# Mutating a nanobody against a Roadblock/LAMTOR2 domain protein

The starting design is a 113-residue nanobody that sits across helices, strands and loops of its target, a Roadblock/LAMTOR2 domain-containing protein from unclassified Planctomycetota. All structures and binding effects here are computed, not measured.

Target sequence: MTINKIARTVFDSFQNSDIVLTILDRGGSYVSNKVEVFERVFSRQELLANLCGRIDDGCEPLLAQIGDYAVAATGFSANGSFGGYAVMLLPGCNLEKAVGCSDFIEIILSQITLLAERAVQDSQVPGLDYQAQLQTESVLN

Starting nanobody: DVQLQASGGGSVQAGGSLRLSCVASQNVSDFGVLGWYRQVPGSQRERVALIKFNYGSYAGSVEGRFTISRDNAKNSIYLQMNNLKPEDSAVYYCRAAGSRIYWGQGTQVTVSS

Co-folded model of the target and the binder:
């Protein structure tokens, strides 16, 4: 199960963050590190479908406001092709603050994309977890 | 410390083609996302195309006309621009998102009617 392997690798890199991370495949199946929050925010399926459609149309990295969360999202590569979507919910962060930190958010999304590709190549890279944890804390402080 | 060097700009008539190149000072596979952006004077820089390994995505205005690609052996990404239009005239920049955001120097593309 490719999505579960990708999700495990990504979540291990962000273990001590308040960021809600969700990995989706093309078919809409997903794995989240805080599934209850993700499902509450995206309880209306139209919101998630619209977000993914905008990414498919090239509106990425995507920054948006949904309820009390800033949302940052991108498509990622796996096995050299489109692998799915990565969605971050930033608790306590509004869109204005997220736009002001867009470089850090894009760096995090780029790291998730790199981790996703490396996870499907079955490569093991010691130390990746510590870098992801440091960047996550920096963005939210 | 990463350096990006963009080249391949120039002047061309509408309907023509250009190929932009961007050479990185380290392996392009070390970046999760690379891309091309463009800027017209008085406007904000806008995304043209992104590449994640071999997966490319495009702004709607260039879909079907532009192709982003990469060559790991040459540490380069490319933007093939076909069927160019006057509204494609801009300074084009390559960008890499790694441990931080890196920008290349701009290369001017001018498309005349």
């Amino acid at each position: 199960m490719t999505i579960n392997k990708i999700a495990r690798t990504v979540f291990d890199s962000f273990q001590n963050s308040d960021i809600v991370l969700t990995i989706l495949d093309r078919g809409g199946s997903y794995v989240s590190n805080k599934v209850e929050v993700f499902e509450r925010v995206f309880s209306r399926q139209e919101l998630l479908a619209n977000l993914c459609g905008r990414i498919d149309d090239g509106c990425e990295p995507l920054l948006a406001q949904i309820g009390d969360y800033a949302v940052a999202a991108t498509g990622f590569s796996a096995n050299g092709s489109f692998g799915g979507y990565a969605v971050m919910l930033l608790p306590g962060c509004n869109l204005e603050k997220a736009v002001g930190c867009s470089d850090f958010i894009e760096i995090i999304l780029s790291q998730i994309t790199l981790l996703a590709e490396r996870a499907v190549q079955d490569s093991q890279v010691p130390g990746l977890d510590y870098q992801a944890q440091l960047q996550t804390e920096s963005v939210l402080n | 410390d990463v350096q990006l060097q963009a080249s391949g700009g120039g002047s061309v008539q509408a309907g023509g083609s250009l190929r932009l190149s961007c050479v990185a000072s380290q392996n392009v596979s070390d970046f999760g996302v690379l891309g091309w952006y463009r800027q017209v004077p008085g406007s904000q820089r806008e995304r043209v195309a992104l590449i994640k390994f071999n997966y490319g995505s495009y702004a709607g205005s260039v879909e079907g006309r532009f192709t982003i690609s990469r060559d790991n052996a040459k540490n380069s990404i490319y933007l093939q621009m076909n069927n160019l239009k006057p509204e494609d005239s801009a300074v084009y920049y390559c960008r890499a998102a790694g441990s931080r955001i890196y920008w290349g120097q701009g290369t001017q593309v001018t498309v005349s009617s």

Numbering runs sequentially along each chain, not by an antibody scheme. CDR1 hydrogen-bonds to target S110. CDR3 lies against target D103 and I107 and forms a salt bridge to E106. CDR2 reaches the target's strands and, with framework R47, surrounds target E60. Each round mutates the working design, the best so far.

## Round 1: S to V at position 57, Y to W at position 58

Q: Binder S57 hydrogen-bonds to target E60, while Y58 grazes target D57 and G58. What happens when both change?

A: The predicted loss is large, and no reliable pose emerges. V cannot make that side-chain bond, but either mutation could be responsible.

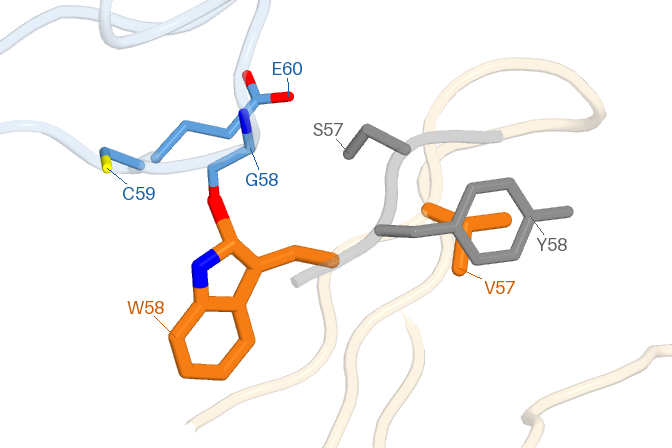
S to V at position 57 and Y to W at position 58 near target G58, C59 and E60, with old side chains gray, new ones orange and target residues blue. Throughout, dashed lines are the polar contacts of just the one model drawn; the discussion ignores those that don't recur across predictions.

## Round 2: S to H at position 57

Q: How does H fare in place of S57, a partner of target E60?

A: It ranks far lower. With no dependable pose, contacts cannot explain why.

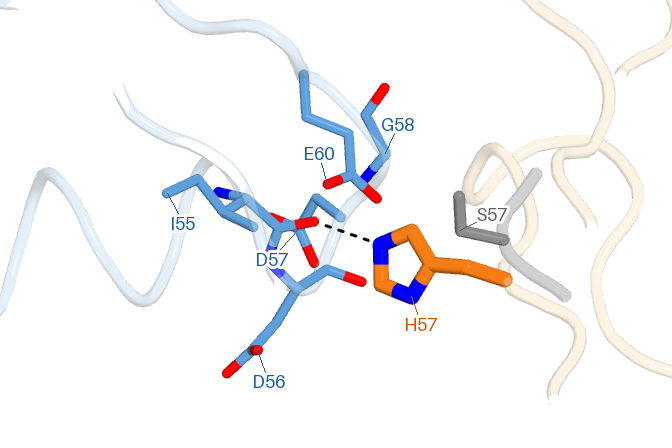
S to H at position 57, near target I55, G58 and E60.

## Round 3: N to G at position 54

Q: Binder N54 rests against target G80. What does removing its side chain do?

A: It is predicted to impair binding severely. The pose is uncertain, leaving the cause open.

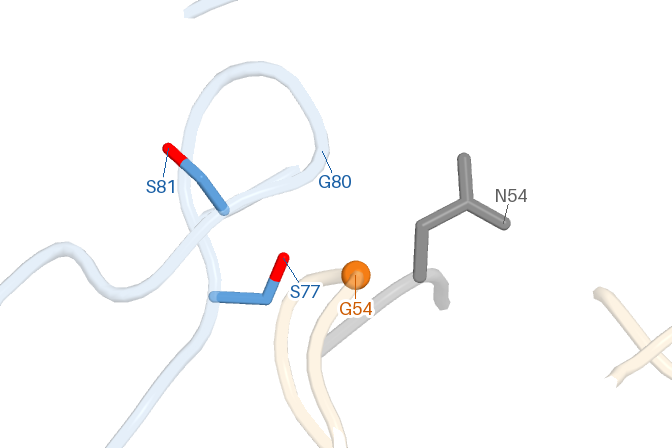
N to G at position 54, overlaid on the earlier pose, near target S77, G80 and S81.

## Round 4: F to T at position 53, A to I at position 97

Q: Binder F53 contacts target S77, L114 and E117, and the A97 backbone bonds to target S110. What if one shrinks and the other grows?

A: This is a predicted gain, and the pair enters the working design. T53 keeps only target E117. I97 retains the backbone bond and adds packing against target E106, I107 and S110, while binder D30 gains a salt bridge to target R118. Filling space along the helix may help, though neither mutation is tested alone.

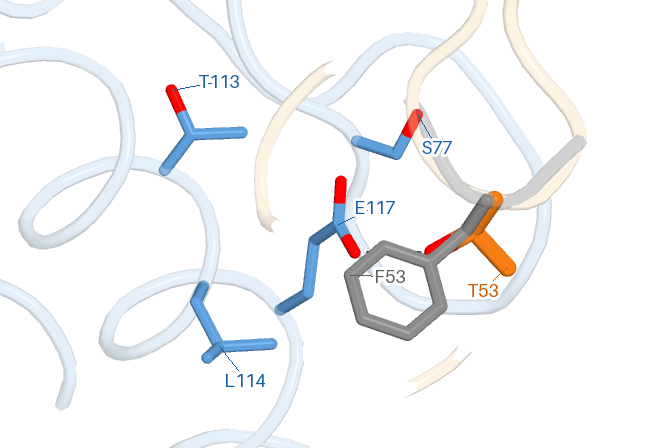
F to T at position 53, near target S77, L114 and E117.

## Round 5: S to T at position 57, S to F at position 99

Q: Binder S57 bonds to target E60, and S99 brushes target I107 and Q111. Does added bulk matter?

A: The ranking hardly moves, so neither mutation is kept. F99 leans on target Q111, while T57 only skims target E60. The effects may cancel, or both may be small.

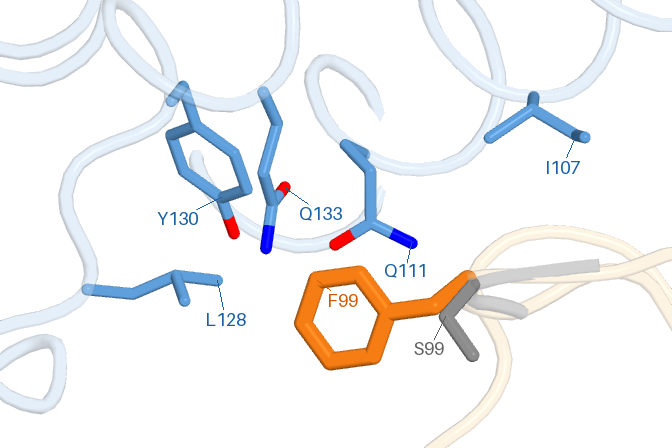
S to F at position 99, near target I107 and Q111.

## Round 6: G to T at position 98, R to G at position 100

Q: Both binder residues graze target I107, with G98 also near target S110 and Q111. How does the complex respond?

A: The predicted effect is strongly negative. The T98 backbone bonds to target Q111 and G100 stays peripheral, but the salt bridge to target R118 disappears. Moving a glycine may alter the loop's preferred shape.

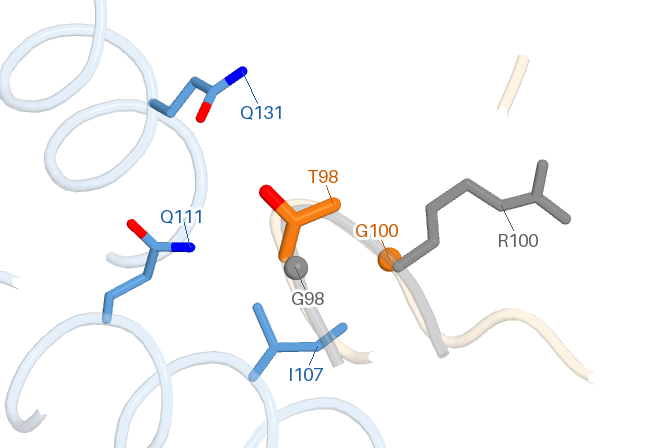
G to T at position 98 and R to G at position 100, near target I107 and Q111.

## Round 7: N to G at position 54

Q: Binder N54 still touches target G80. What does G do alongside binder T53 and I97?

A: It is now predicted to stabilize the complex, and is kept. The G54 backbone bonds to target S77, and binder Y55 settles against target G75 and F76, bonding to the G75 backbone. Glycine's flexibility probably permits a fit that depends on the round 4 mutations.

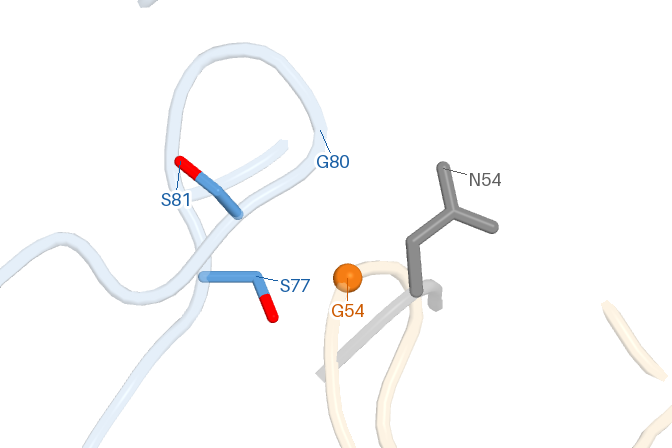
N to G at position 54, near target S77, G80 and S81.

## Round 8: S to N at position 99

Q: Binder S99 lightly touches target I107 and Q111. What does an amide change?

A: Predicted binding is essentially level, so S99 stays. N99 makes the same glancing contacts.

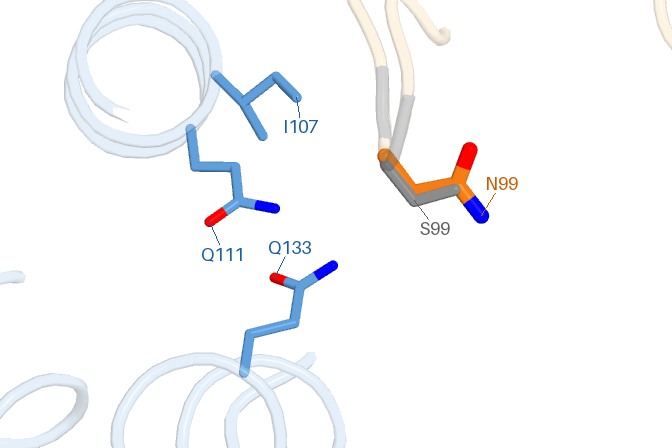
S to N at position 99, near target I107, Q111 and Q133.

## Round 9: I to M at position 97

Q: Binder I97 nestles against target E106, I107 and S110. How does an unbranched hydrophobic residue compare?

A: It ranks much lower. M97 keeps those contacts, but binder G32 loses its backbone bond to target S110. The longer side chain may nudge CDR1 out of place.

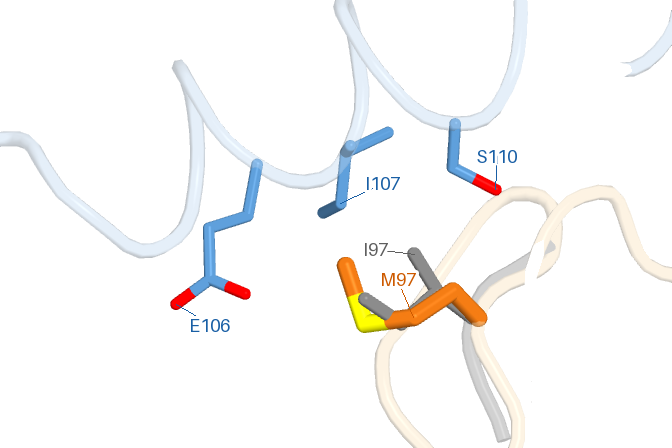
I to M at position 97, near target E106, I107 and S110.

## Round 10: I to F at position 101

Q: Binder I101 sits against target D103 and I107. What does an aromatic ring do here?

A: It is predicted to destabilize the complex greatly. No trustworthy pose results, perhaps because the ring is too bulky.

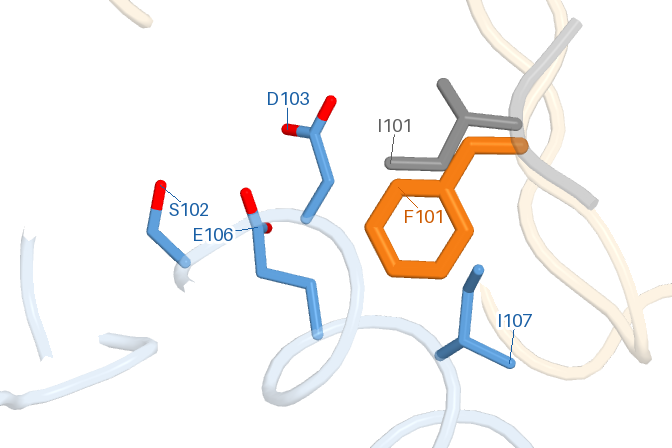
I to F at position 101, overlaid on the earlier pose, near target D103 and I107.

## Round 11: Y to N at position 55

Q: Binder Y55 bonds to target E60 and the G75 backbone, and covers target G75, F76, S77 and F82. How does a smaller polar residue fare?

A: A large predicted loss follows. N55 holds no lasting target contact, and binder S57 stops packing against target E60. N likely lacks the ring's reach and surface.

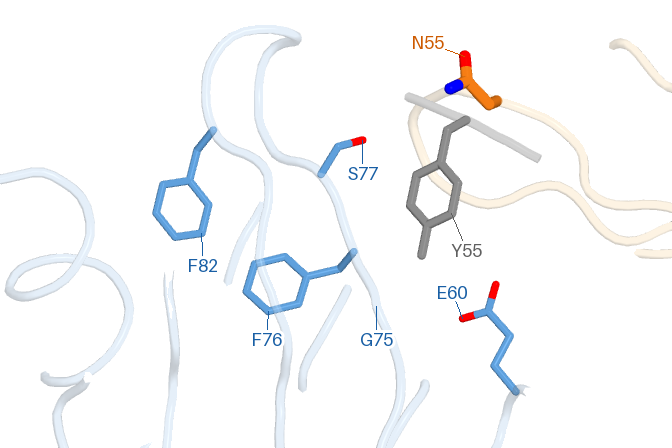
Y to N at position 55, near target E60, G75, F76 and F82.

## Round 12: R to K at position 100, I to S at position 101

Q: Binder R100 skims target I107, and I101 contacts target D103 and I107. What comes of shortening both?

A: The pair is predicted to impair binding sharply. Both new residues merely graze target I107. Binder R95 gains a salt bridge to target D103, but binder G54 and Y55 lose strand contacts. Lost packing at 101 is a plausible cause, though not isolated.

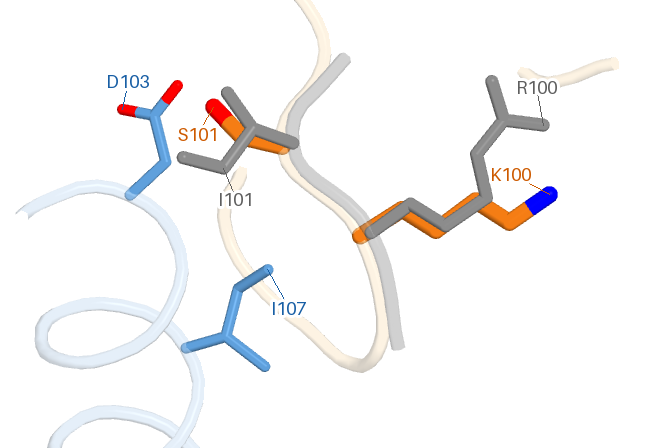
R to K at position 100 and I to S at position 101, near target D103 and I107.

## Round 13: T to Q at position 53

Q: Binder T53 touches target E117. Does extra length matter?

A: The predicted effect is roughly neutral, and T53 remains. Q53 meets the same target residue, suggesting some freedom in size.

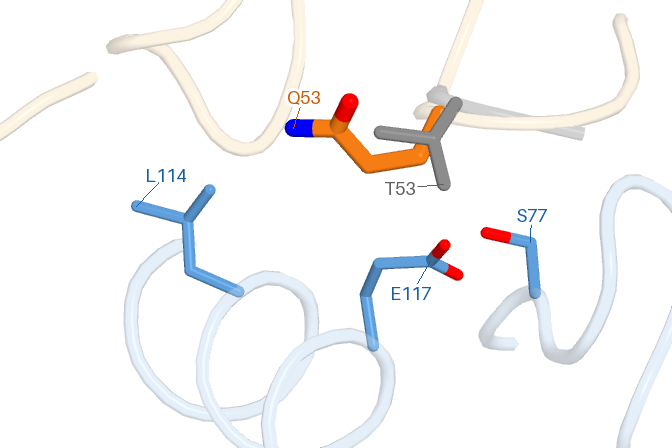
T to Q at position 53, near target S77, L114 and E117.

## Round 14: Y to K at position 55, R to Y at position 100

Q: Binder Y55 spans target E60 and the strands, while R100 brushes target I107. What if ring and charge trade places?

A: The variant ranks far lower, with no reliable pose. Given round 11, losing Y55 is the likelier cause.

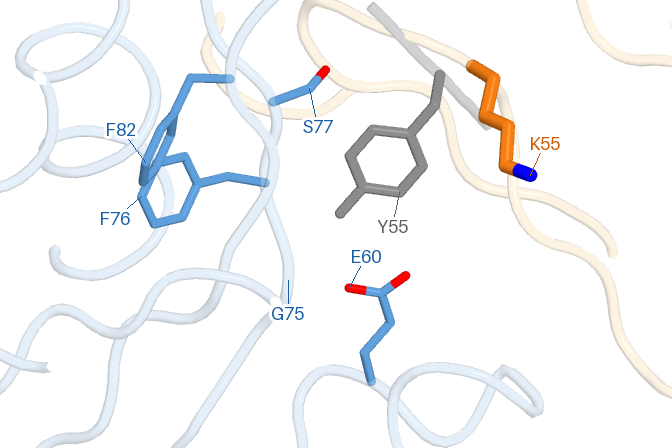
Y to K at position 55, near target E60, G75, F76 and F82.

## Round 15: F to K at position 31

Q: Binder F31 only just reaches target L114. What does a charge do here?

A: The predicted loss is large and the pose uncertain. Such slight contact cannot explain this, but F31 may support CDR1's shape.

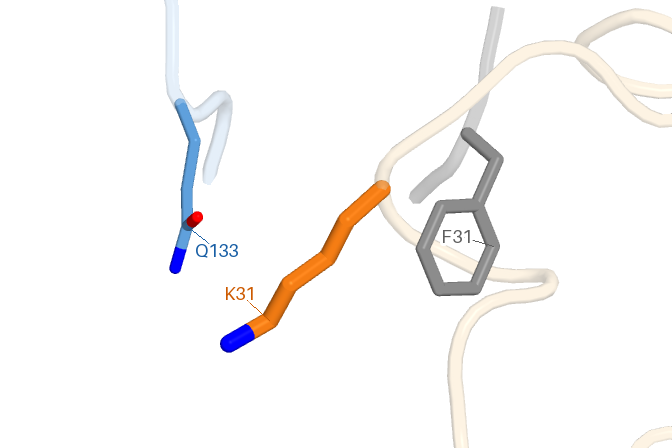
F to K at position 31, with target Q133.

## Round 16: S to I at position 99

Q: How does a branched hydrophobic residue compare with S99, which skims target I107 and Q111?

A: It ranks about the same and is not kept. I99 touches both just as faintly.

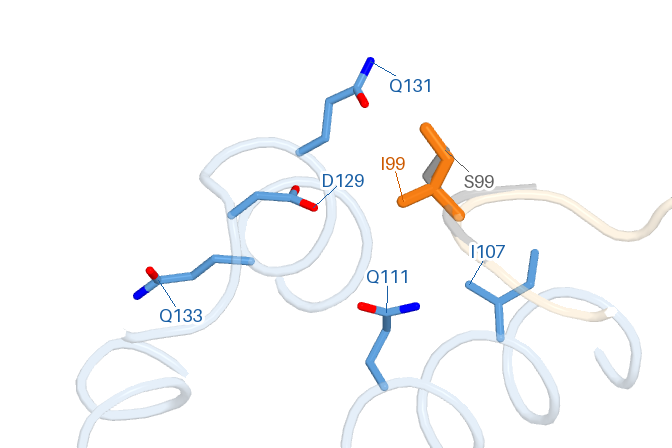
S to I at position 99, near target I107 and Q111.

## Round 17: S to H at position 57

Q: Binder S57 now bonds to and rests against target E60. What does H do in this setting?

A: It is predicted to improve binding and joins the working design. H57 keeps both interactions, contacts target G58 and bonds to the target I55 backbone. Binder S29 gains a backbone bond to target R118, while V33 loses its bond to target S110 and L50 its packing on target E60. The contrast with round 2 suggests that the intervening mutations position the ring to use both nitrogens.

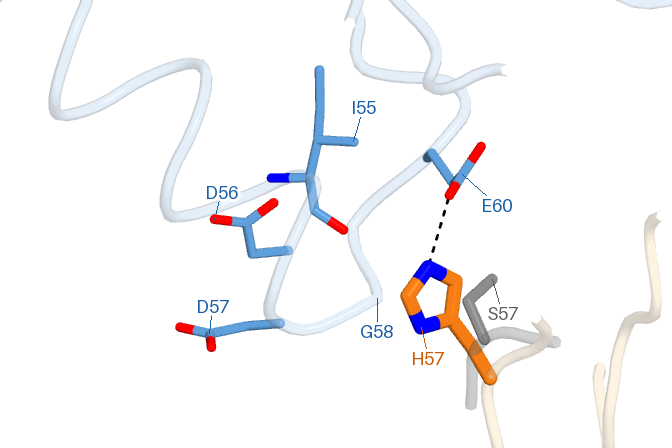
S to H at position 57, near target I55, G58 and E60.

## The final design

The best design ranks far higher than the start and has a confidently predicted interface. It carries F to T at position 53, N to G at position 54, S to H at position 57 and A to I at position 97.

Final sequence: DVQLQASGGGSVQAGGSLRLSCVASQNVSDFGVLGWYRQVPGSQRERVALIKTGYGHYAGSVEGRFTISRDNAKNSIYLQMNNLKPEDSAVYYCRAIGSRIYWGQGTQVTVSS

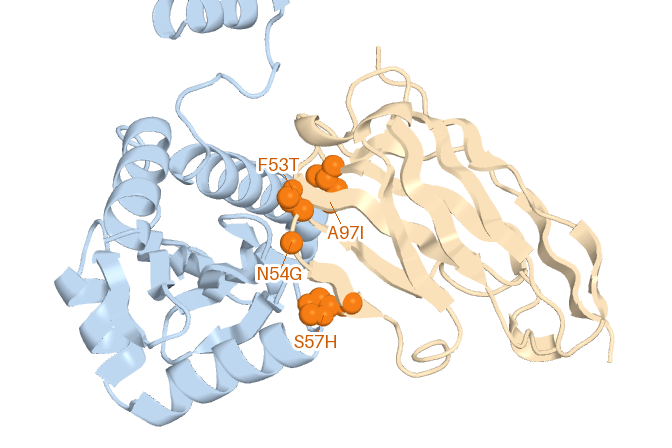
The final complex, with the target pale blue, the binder pale orange and mutated side chains as orange spheres.

## What this target wants

Along the target helix from D103 to S110, the predictions favor branched hydrophobic side chains, binder I97 and I101. Around them, binder G32 bonds to target S110, R95 pairs with target E106, and D30 with target R118.

At the strands they favor aromatic Y55 beside flexible G54 on the binder, with R47, K52, Y55 and H57 supplying polar partners for target E60. Context matters: G54 and H57 are predicted gains only after other mutations.

Binder position 99 tolerates varied side chains, and 53 accepts T or Q. The predictions disfavor M at 97, replacing Y55 or I101, K at 31, and T98 with G100. Even residues that scarcely touch the target deserve care.